Mutating a nanobody against a Naiadarchaeales metal-dependent transcriptional regulator

The target is the metal-dependent transcriptional regulator from Candidatus Naiadarchaeales, possibly just one domain of it: MRKSEIESREMYLKAIYNIQRYEHRNARPVDVSKYLEVSKASVSEMVKKMRKQKLLVYKQGTAIRLTKQGLIGARKVTHHYKVLEDFFKRVLKLSEERAAKEACDLEHFFADDTITRLKRLTDTYSK

The starting nanobody, numbered sequentially rather than by an antibody scheme, is: QVQLVESGGGLAKPGGSLRLSCVATGTLSNIFIMGWYRQAPGKDRELVAEILNSGTTYYADSVKGRFTISRDDAKNAVYLQMSDLKSEDTAVYYCNINDEPTEGGDSYIEWYWGQGTRVTVSS

This is the structural model for those sequences.
Amino acid sequence: MRKSEIESREMYLKAIYNIQRYEHRNARPVDVSKYLEVSKASVSEMVKKMRKQKLLVYKQGTAIRLTKQGLIGARKVTHHYKVLEDFFKRVLKLSEERAAKEACDLEHFFADDTITRLKRLTDTYSK
Amino acid sequence: QVQLVESGGGLAKPGGSLRLSCVATGTLSNIFIMGWYRQAPGKDRELVAEILNSGTTYYADSVKGRFTISRDDAKNAVYLQMSDLKSEDTAVYYCNINDEPTEGGDSYIEWYWGQGTRVTVSS
Repeated sequence: MRKSEIESREMYLKAIYNIQRYEHRNARPVDVSKYLEVSKASVSEMVKKMRKQKLLVYKQGTAIRLTKQGLIGARKVTHHYKVLEDFFKRVLKLSEERAAKEACDLEHFFADDTITRLKRLTDTYSK
Repeated sequence: QVQLVESGGGLAKPGGSLRLSCVATGTLSNIFIMGWYRQAPGKDRELVAEILNSGTTYYADSVKGRFTISRDDAKNAVYLQMSDLKSEDTAVYYCNINDEPTEGGDSYIEWYWGQGTRVTVSS
């Protein structure tokens, strides 16, 4: 399913990025499997696909490393998440738990311009 | 080996200023992103500010208008000018650098972290 595949790819980019940036450690396939709570077989399949798409480099037995393109994609999804979460909390007054869940569910489906406009609105509204 | 050395931390009073510096040494290829993170006691490390090689900057909402990031590519250095300091800014500040080396015809992003410099804001 195309929506499911897009969501999965971006979840993997974000997982690799978060492990490296916020947990300060290498992102091996086993670490991604634990982080996303998906099977090792699913990780292996997605890593192969993302490698062919030039989003990461990977050699068996090593850490996964993002390409520049992969990093840009990971940062984009992470930015979308943060903007949506802020909008839900500050403008829509959703609880922290609900804002986080809905931002996570929706982070994949907005154009960059839409996210830019949402951030501008949130920043203006909450000042 | 790439090494990052932070400096400029210390004690400040509320409303005060500090300037953090970070210099990278060693074999670097093409530094894409330079930035500052911080970790307060008992909290997760959080992004404070980043600056891309294009000059594009990003700031955490909590520091916008008070902190300014800049970089000097000739020195492989990144700076954080902190103004109007608040007690909430108390943390260990970590420099982070993203370099883009090439291996076997593939380029990828490598991440380097400094050891941290402590900033304390108290009356």

Every structure and binding outcome here is a computed prediction, not a measurement.

1. The first variant is p.Leu52His + p.Glu103Asp + p.Asp106Ile. In the binder, Leu52 (CDR2) grazes target Arg75; in CDR3, Glu103 has no steady partner and Asp106 rests on target Val57. The variant is predicted to underperform the parent sequence, meaning the best design so far. Binder Asp103 and Glu100 gain salt bridges to target Lys59 and Lys68, but the bridge from binder Glu50 to target Arg21 goes. No single mutation can be blamed.

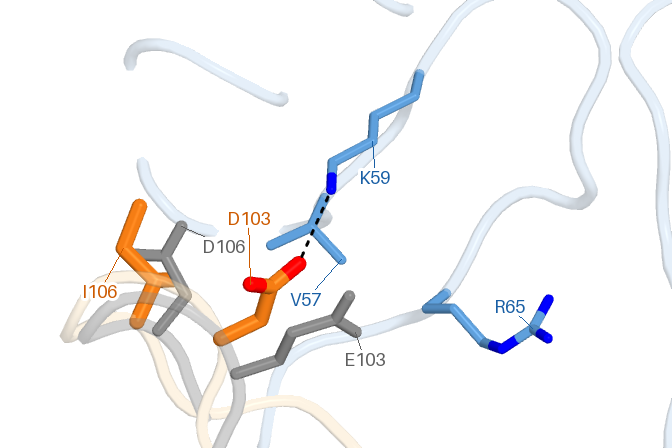
Mutations p.Asp106Ile and p.Glu103Asp near target Val57, Lys59 and Arg65, with old side chains gray, new ones orange and target residues blue. Dashes in these pictures mark polar contacts in a single prediction; the text goes by what most predictions agree on, which may be fewer bonds.

2. With p.Leu52Tyr alone, replacing the leucine that brushes target Arg75, the binder is probably weaker than the parent sequence. Tyr52 hydrogen-bonds to Arg75, but binder Phe32, Ile33 and Tyr37 each lose an interaction. The new bond may come at the cost of the surrounding fit.

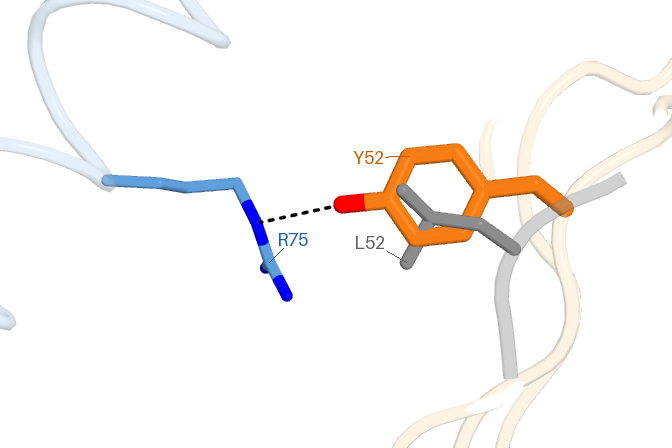
Mutation p.Leu52Tyr beside target Arg75.

3. In p.Ser107Tyr + p.Tyr108Trp, the CDR3 serine skims target Val57 and Thr67, while the tyrosine lies against target Val57 and Arg65. Binding is expected to fall sharply. Both new rings keep those partners, although binder Phe32 loses target Ile72. Two enlarged neighbours may be too bulky here.

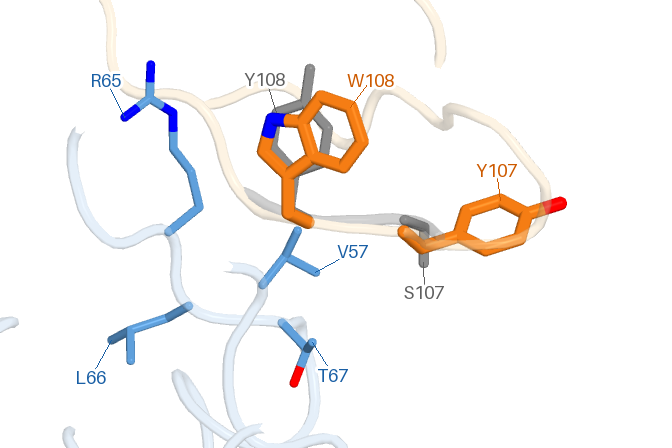
Mutations p.Tyr108Trp and p.Ser107Tyr with target Val57, Arg65, Leu66 and Thr67.

4. Mutation p.Ile33Trp replaces a CDR1 residue that leans on target Arg75. The variant is predicted to do far worse than the parent sequence. No reliable binding mode emerges, suggesting that the indole is too large for this spot.

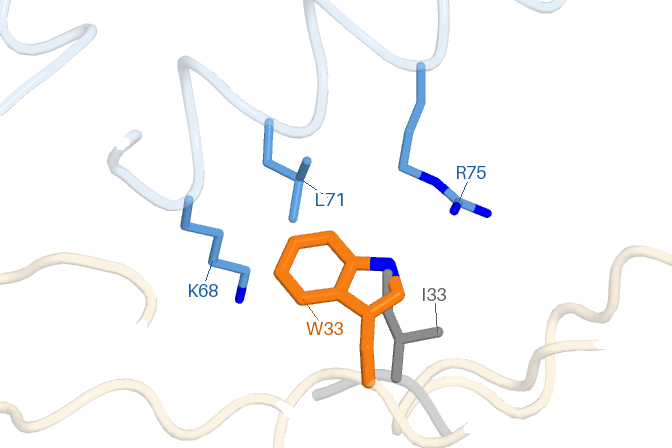
Mutation p.Ile33Trp near target Lys68, Leu71 and Arg75.

5. Next comes p.Ile109Leu in CDR3, where the isoleucine sits against target Lys68 and Leu71 and makes a backbone hydrogen bond with target Leu66. This binder is probably much weaker. Leucine keeps all that and adds target Thr67, but binder Phe32 loses target Ile72 and binder Trp111 loses target Arg21. Isoleucine's beta branch may support the extended backbone and position the neighbouring residues.

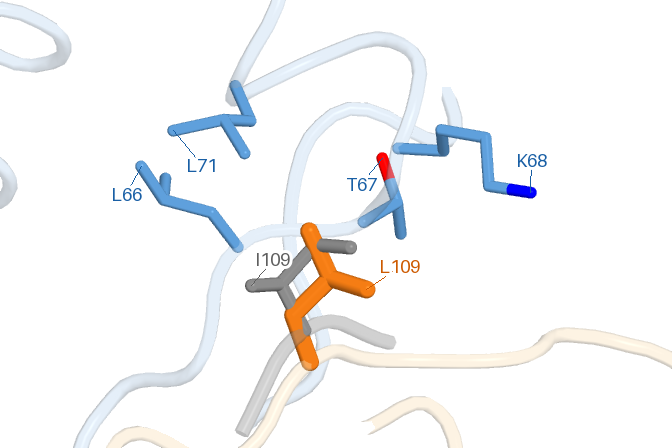
Mutation p.Ile109Leu among target Leu66, Thr67, Lys68 and Leu71.

6. Variant p.Phe32Arg + p.Asn98Arg + p.Ile109Ser changes Ile109 again, along with CDR1 Phe32, which covers target Lys68, Leu71 and Ile72, and CDR3 Asn98, which grazes Leu71. Expected binding drops steeply, and the nanobody cannot be placed with confidence. Removing two hydrophobic side chains while adding positive charge near target Lys68 is a plausible cause.

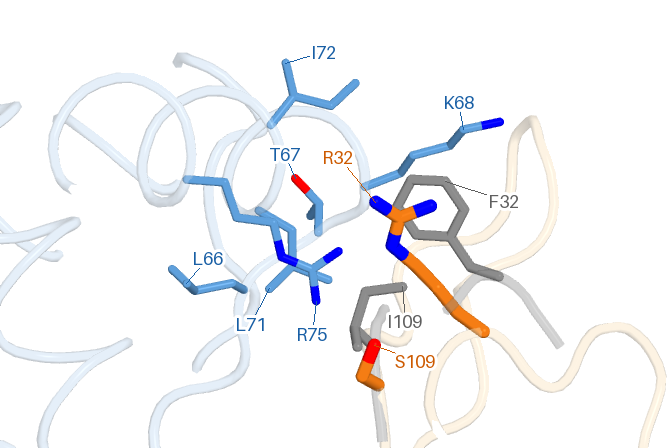
Mutations p.Phe32Arg and p.Ile109Ser facing target Lys68, Leu71, Ile72 and nearby residues.

7. Mutation p.Glu50Trp removes the CDR2 carboxylate that bridges target Arg21 and Arg75. The prediction puts it far below the parent sequence, with no dependable pose. A bulky neutral ring presumably cannot replace an acid between two arginines.

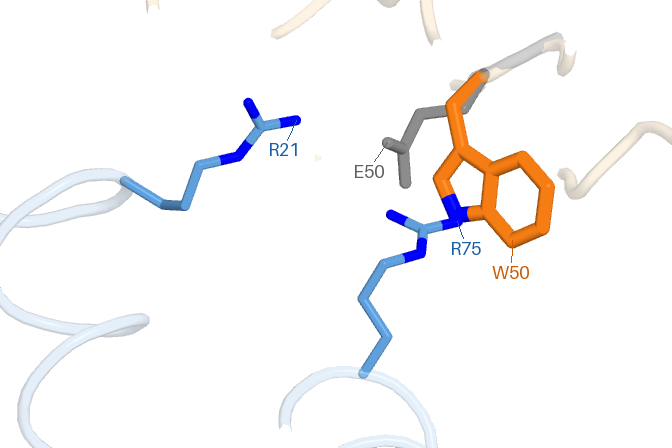
Mutation p.Glu50Trp, overlaid on the parent's pose, with target Arg21 and Arg75.

8. Carrying p.Phe32Tyr, which adds a hydroxyl to the ring over target Lys68, Leu71 and Ile72, the binder is probably no different from the parent sequence. Tyr32 keeps Lys68 and Leu71, apparently enough, although the Ile72 contact and binder Glu50's bridge to target Arg21 lapse. The mutation is not kept.

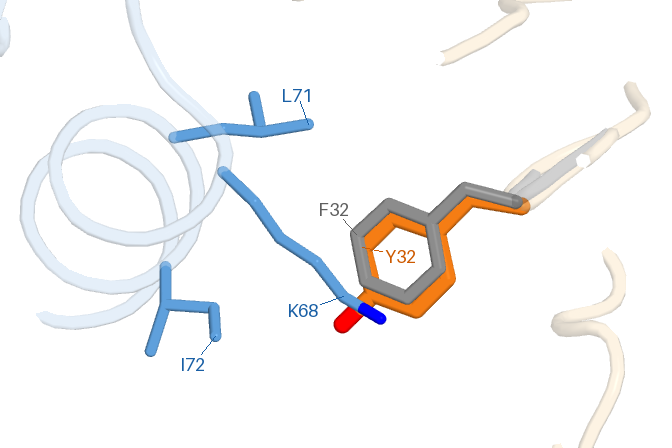
Mutation p.Phe32Tyr against target Lys68, Leu71 and Ile72.

9. Variant p.Glu50Val + p.Leu52Glu moves the acid from the position pairing with target Arg21 and Arg75 to one that only brushes Arg75. Binding is expected to decrease greatly, and no convincing complex forms. Together with variant 7, this suggests the charge is needed at position 50 specifically.

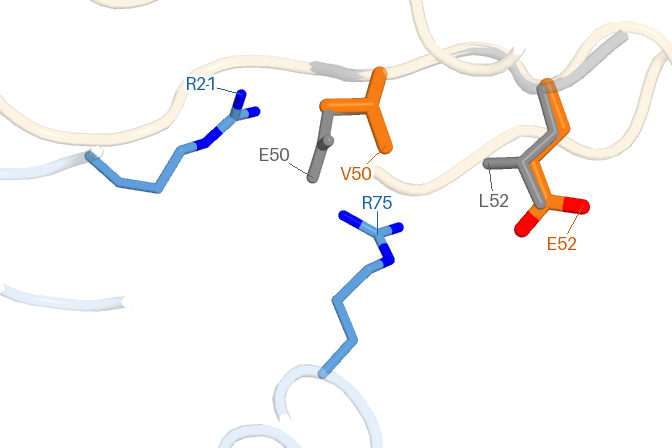
Mutations p.Glu50Val and p.Leu52Glu, overlaid on the parent's pose, with target Arg21 and Arg75.

10. Mutation p.Tyr108Val shrinks the side chain lying on target Val57 and Arg65. In the model it underperforms the parent sequence. Valine keeps both partners, and target Lys68 gains a salt bridge from binder Glu100 and a backbone hydrogen bond from binder Ser107. A flat ring probably covers this surface better.

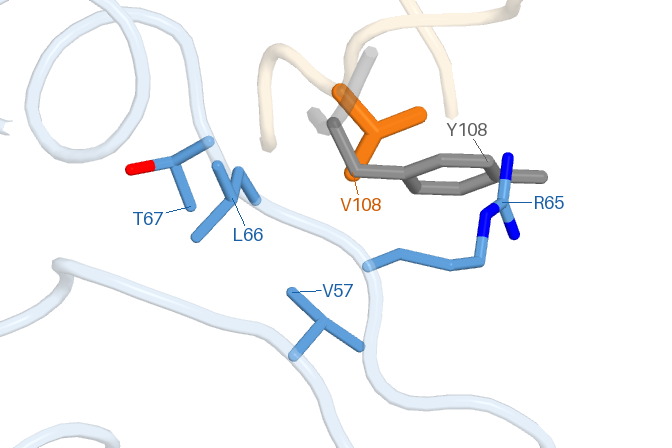
Mutation p.Tyr108Val with target Val57, Arg65, Leu66 and Thr67.

11. With p.Glu100Tyr, changing a CDR3 acid that rests against target Lys68, the binder is probably far weaker. Tyrosine touches the same lysine, so the contacts don't explain it. Lost charge complementarity is one possibility.

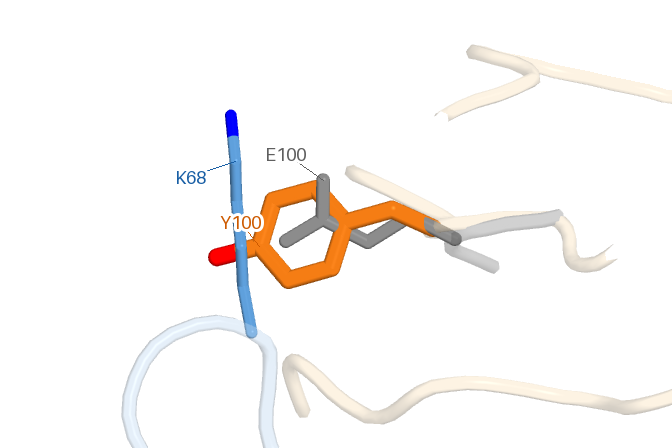
Mutation p.Glu100Tyr beside target Lys68.

12. Variant p.Phe32Tyr + p.Asn53Asp + p.Tyr108Phe alters the ring on target Lys68, Leu71 and Ile72, a CDR2 asparagine without a steady partner, and the ring on target Val57 and Arg65. Binding is expected to increase, and this becomes the parent sequence. Tyr32 again gives up Ile72, Phe108 keeps both partners, and Asp53 just reaches Lys68. An acid near that lysine may help, but it is not tested alone.

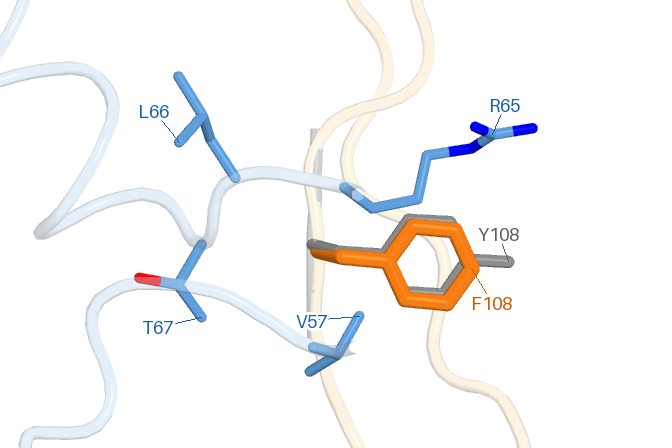
Mutation p.Tyr108Phe with target Val57, Arg65, Leu66 and Thr67.

13. In p.Phe108Tyr + p.Glu110Ala, the old phenylalanine contacts target Val57 and Arg65, and the CDR3 glutamate forms a salt bridge with Arg65. The variant is predicted to perform like the parent sequence, which stays. Tyr108 keeps both contacts while Ala110 has none, so the bridge looks dispensable.

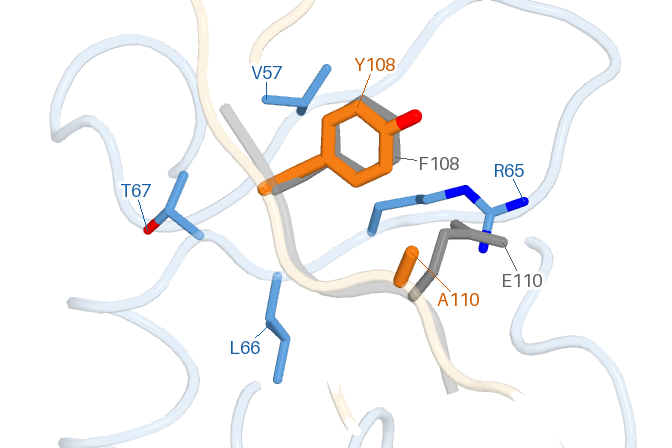
Mutations p.Phe108Tyr and p.Glu110Ala near target Val57 and Arg65.

14. Carrying only p.Phe108Tyr, at the ring over target Val57 and Arg65, the binder is probably about as strong as the unchanged parent sequence. Tyr108 retains just Arg65 here. The hydroxyl seems unimportant, which, with variant 8, points indirectly to Asp53 or the combination as the source of variant 12's gain.

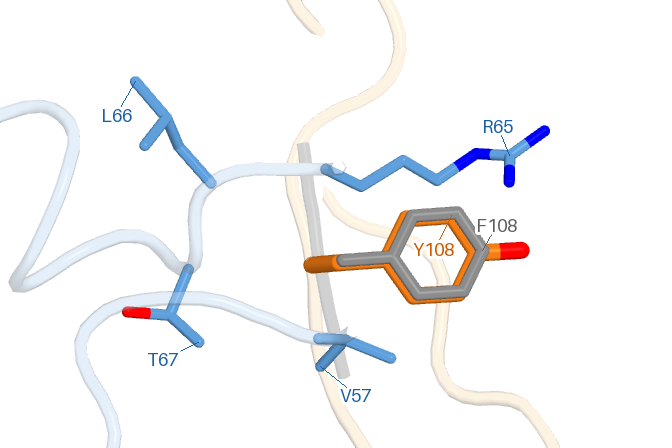
Mutation p.Phe108Tyr with target Val57, Arg65, Leu66 and Thr67.

15. Mutation p.Pro101Val replaces a CDR3 proline that makes no consistent target contact. Expected binding rises, giving a new parent sequence. Valine makes no steady contact either, so the interface offers no explanation. Releasing proline's backbone constraint might let the loop settle better.

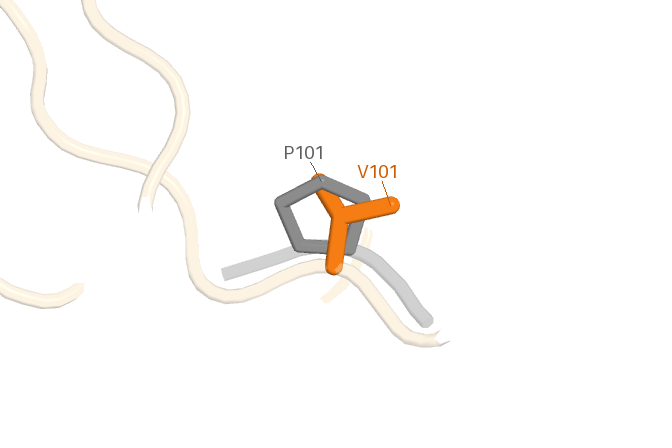
Mutation p.Pro101Val, with no target residue close enough to draw.

16. Variant p.Leu52Phe + p.Tyr58Ile changes two CDR2 residues that graze target Arg75. It is predicted to match the parent sequence and is not adopted. Both replacements still only graze Arg75; binder Trp111 gains target Leu71 while binder Ile33 loses Arg75, changes that may offset each other.

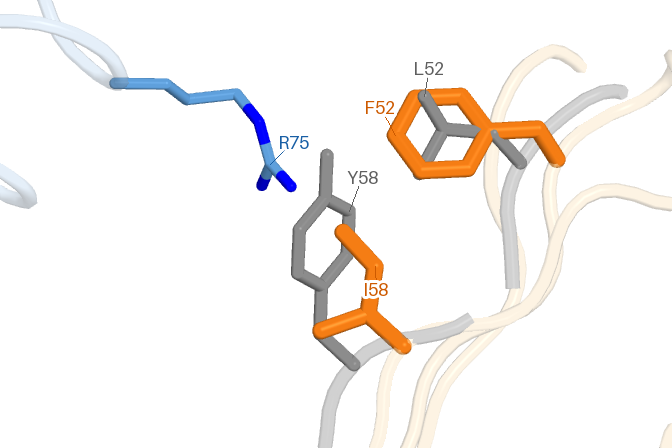
Mutations p.Leu52Phe and p.Tyr58Ile near target Arg75.

17. Variant p.Tyr58Asp + p.Trp111Arg replaces the tyrosine skimming target Arg75 and the CDR3 tryptophan lying across target Tyr17, Gln20 and Arg21. The binder is probably no stronger or weaker, so the parent sequence stands. Asp58 has no steady partner, Arg111 keeps only Gln20, and binder Tyr37 picks up target Tyr22. The tryptophan appears replaceable, at least in this pairing.

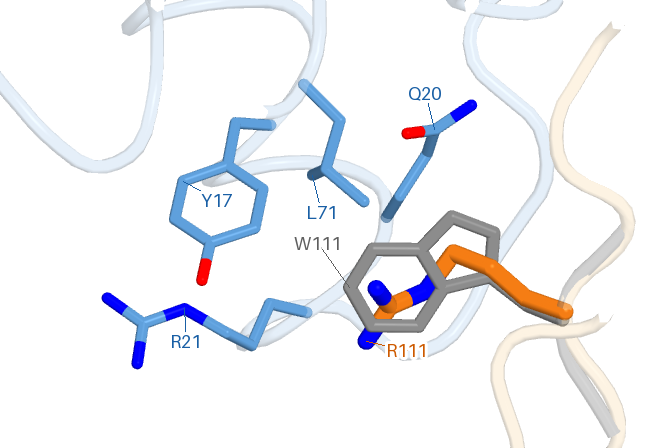
Mutation p.Trp111Arg with target Tyr17, Gln20, Arg21 and Leu71.

18. In p.Asn98Gln + p.Ser107Thr, the CDR3 asparagine lightly touches target Leu71, and the serine does likewise with target Val57 and Thr67. Binding is expected to improve, and both mutations are kept. The contacts stay the same and give no reason. Threonine's beta branch could steady the loop, but the two effects cannot be separated.

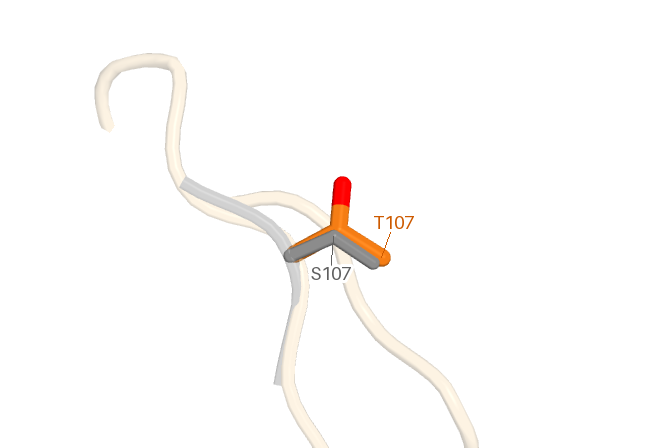
Mutation p.Ser107Thr, with no target residue near enough to show.

The best design is variant 18, carrying p.Phe32Tyr + p.Asn53Asp + p.Asn98Gln + p.Pro101Val + p.Ser107Thr + p.Tyr108Phe. It has a confidently modelled interface and is predicted to bind far better than the starting nanobody.

Its sequence is: QVQLVESGGGLAKPGGSLRLSCVATGTLSNIYIMGWYRQAPGKDRELVAEILDSGTTYYADSVKGRFTISRDDAKNAVYLQMSDLKSEDTAVYYCNIQDEVTEGGDTFIEWYWGQGTRVTVSS

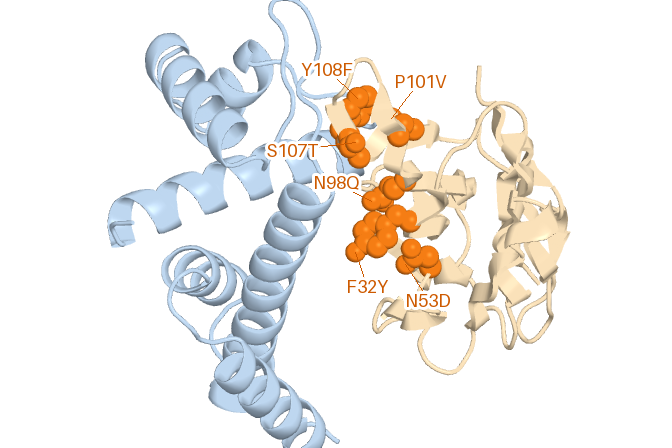
The final complex, with the target pale blue, the binder pale orange and side chains that differ from the start as orange spheres.

For this target, the predictions favor hydrophobic contact with its Lys68 and Leu71, supplied by Phe or Tyr at binder position 32 and isoleucine at 109, whose backbone pairs with target Leu66. They favor binder Glu50 and a compact Ile33 at target Arg75, binder Glu100 and perhaps Asp53 near target Lys68, and Phe or Tyr at 108 over target Val57 and Arg65. Binder framework residues Tyr37, Arg45 and Trp113 contact target Arg21 or His24, but their importance is untested. Binder Glu110 and Trp111 seem more negotiable, and the modelled gains come with modest changes at the interface margins, including Val101 and the Gln98/Thr107 pair.

The predictions argue against removing the acids at binder positions 50 and 100, and against Trp at 33, Tyr at 52, Val at 108, bulky rings at 107 and 108 together, or even Leu at 109. An extra hydrogen bond or salt bridge is not enough by itself, since several variants gain one and are still predicted to bind less well.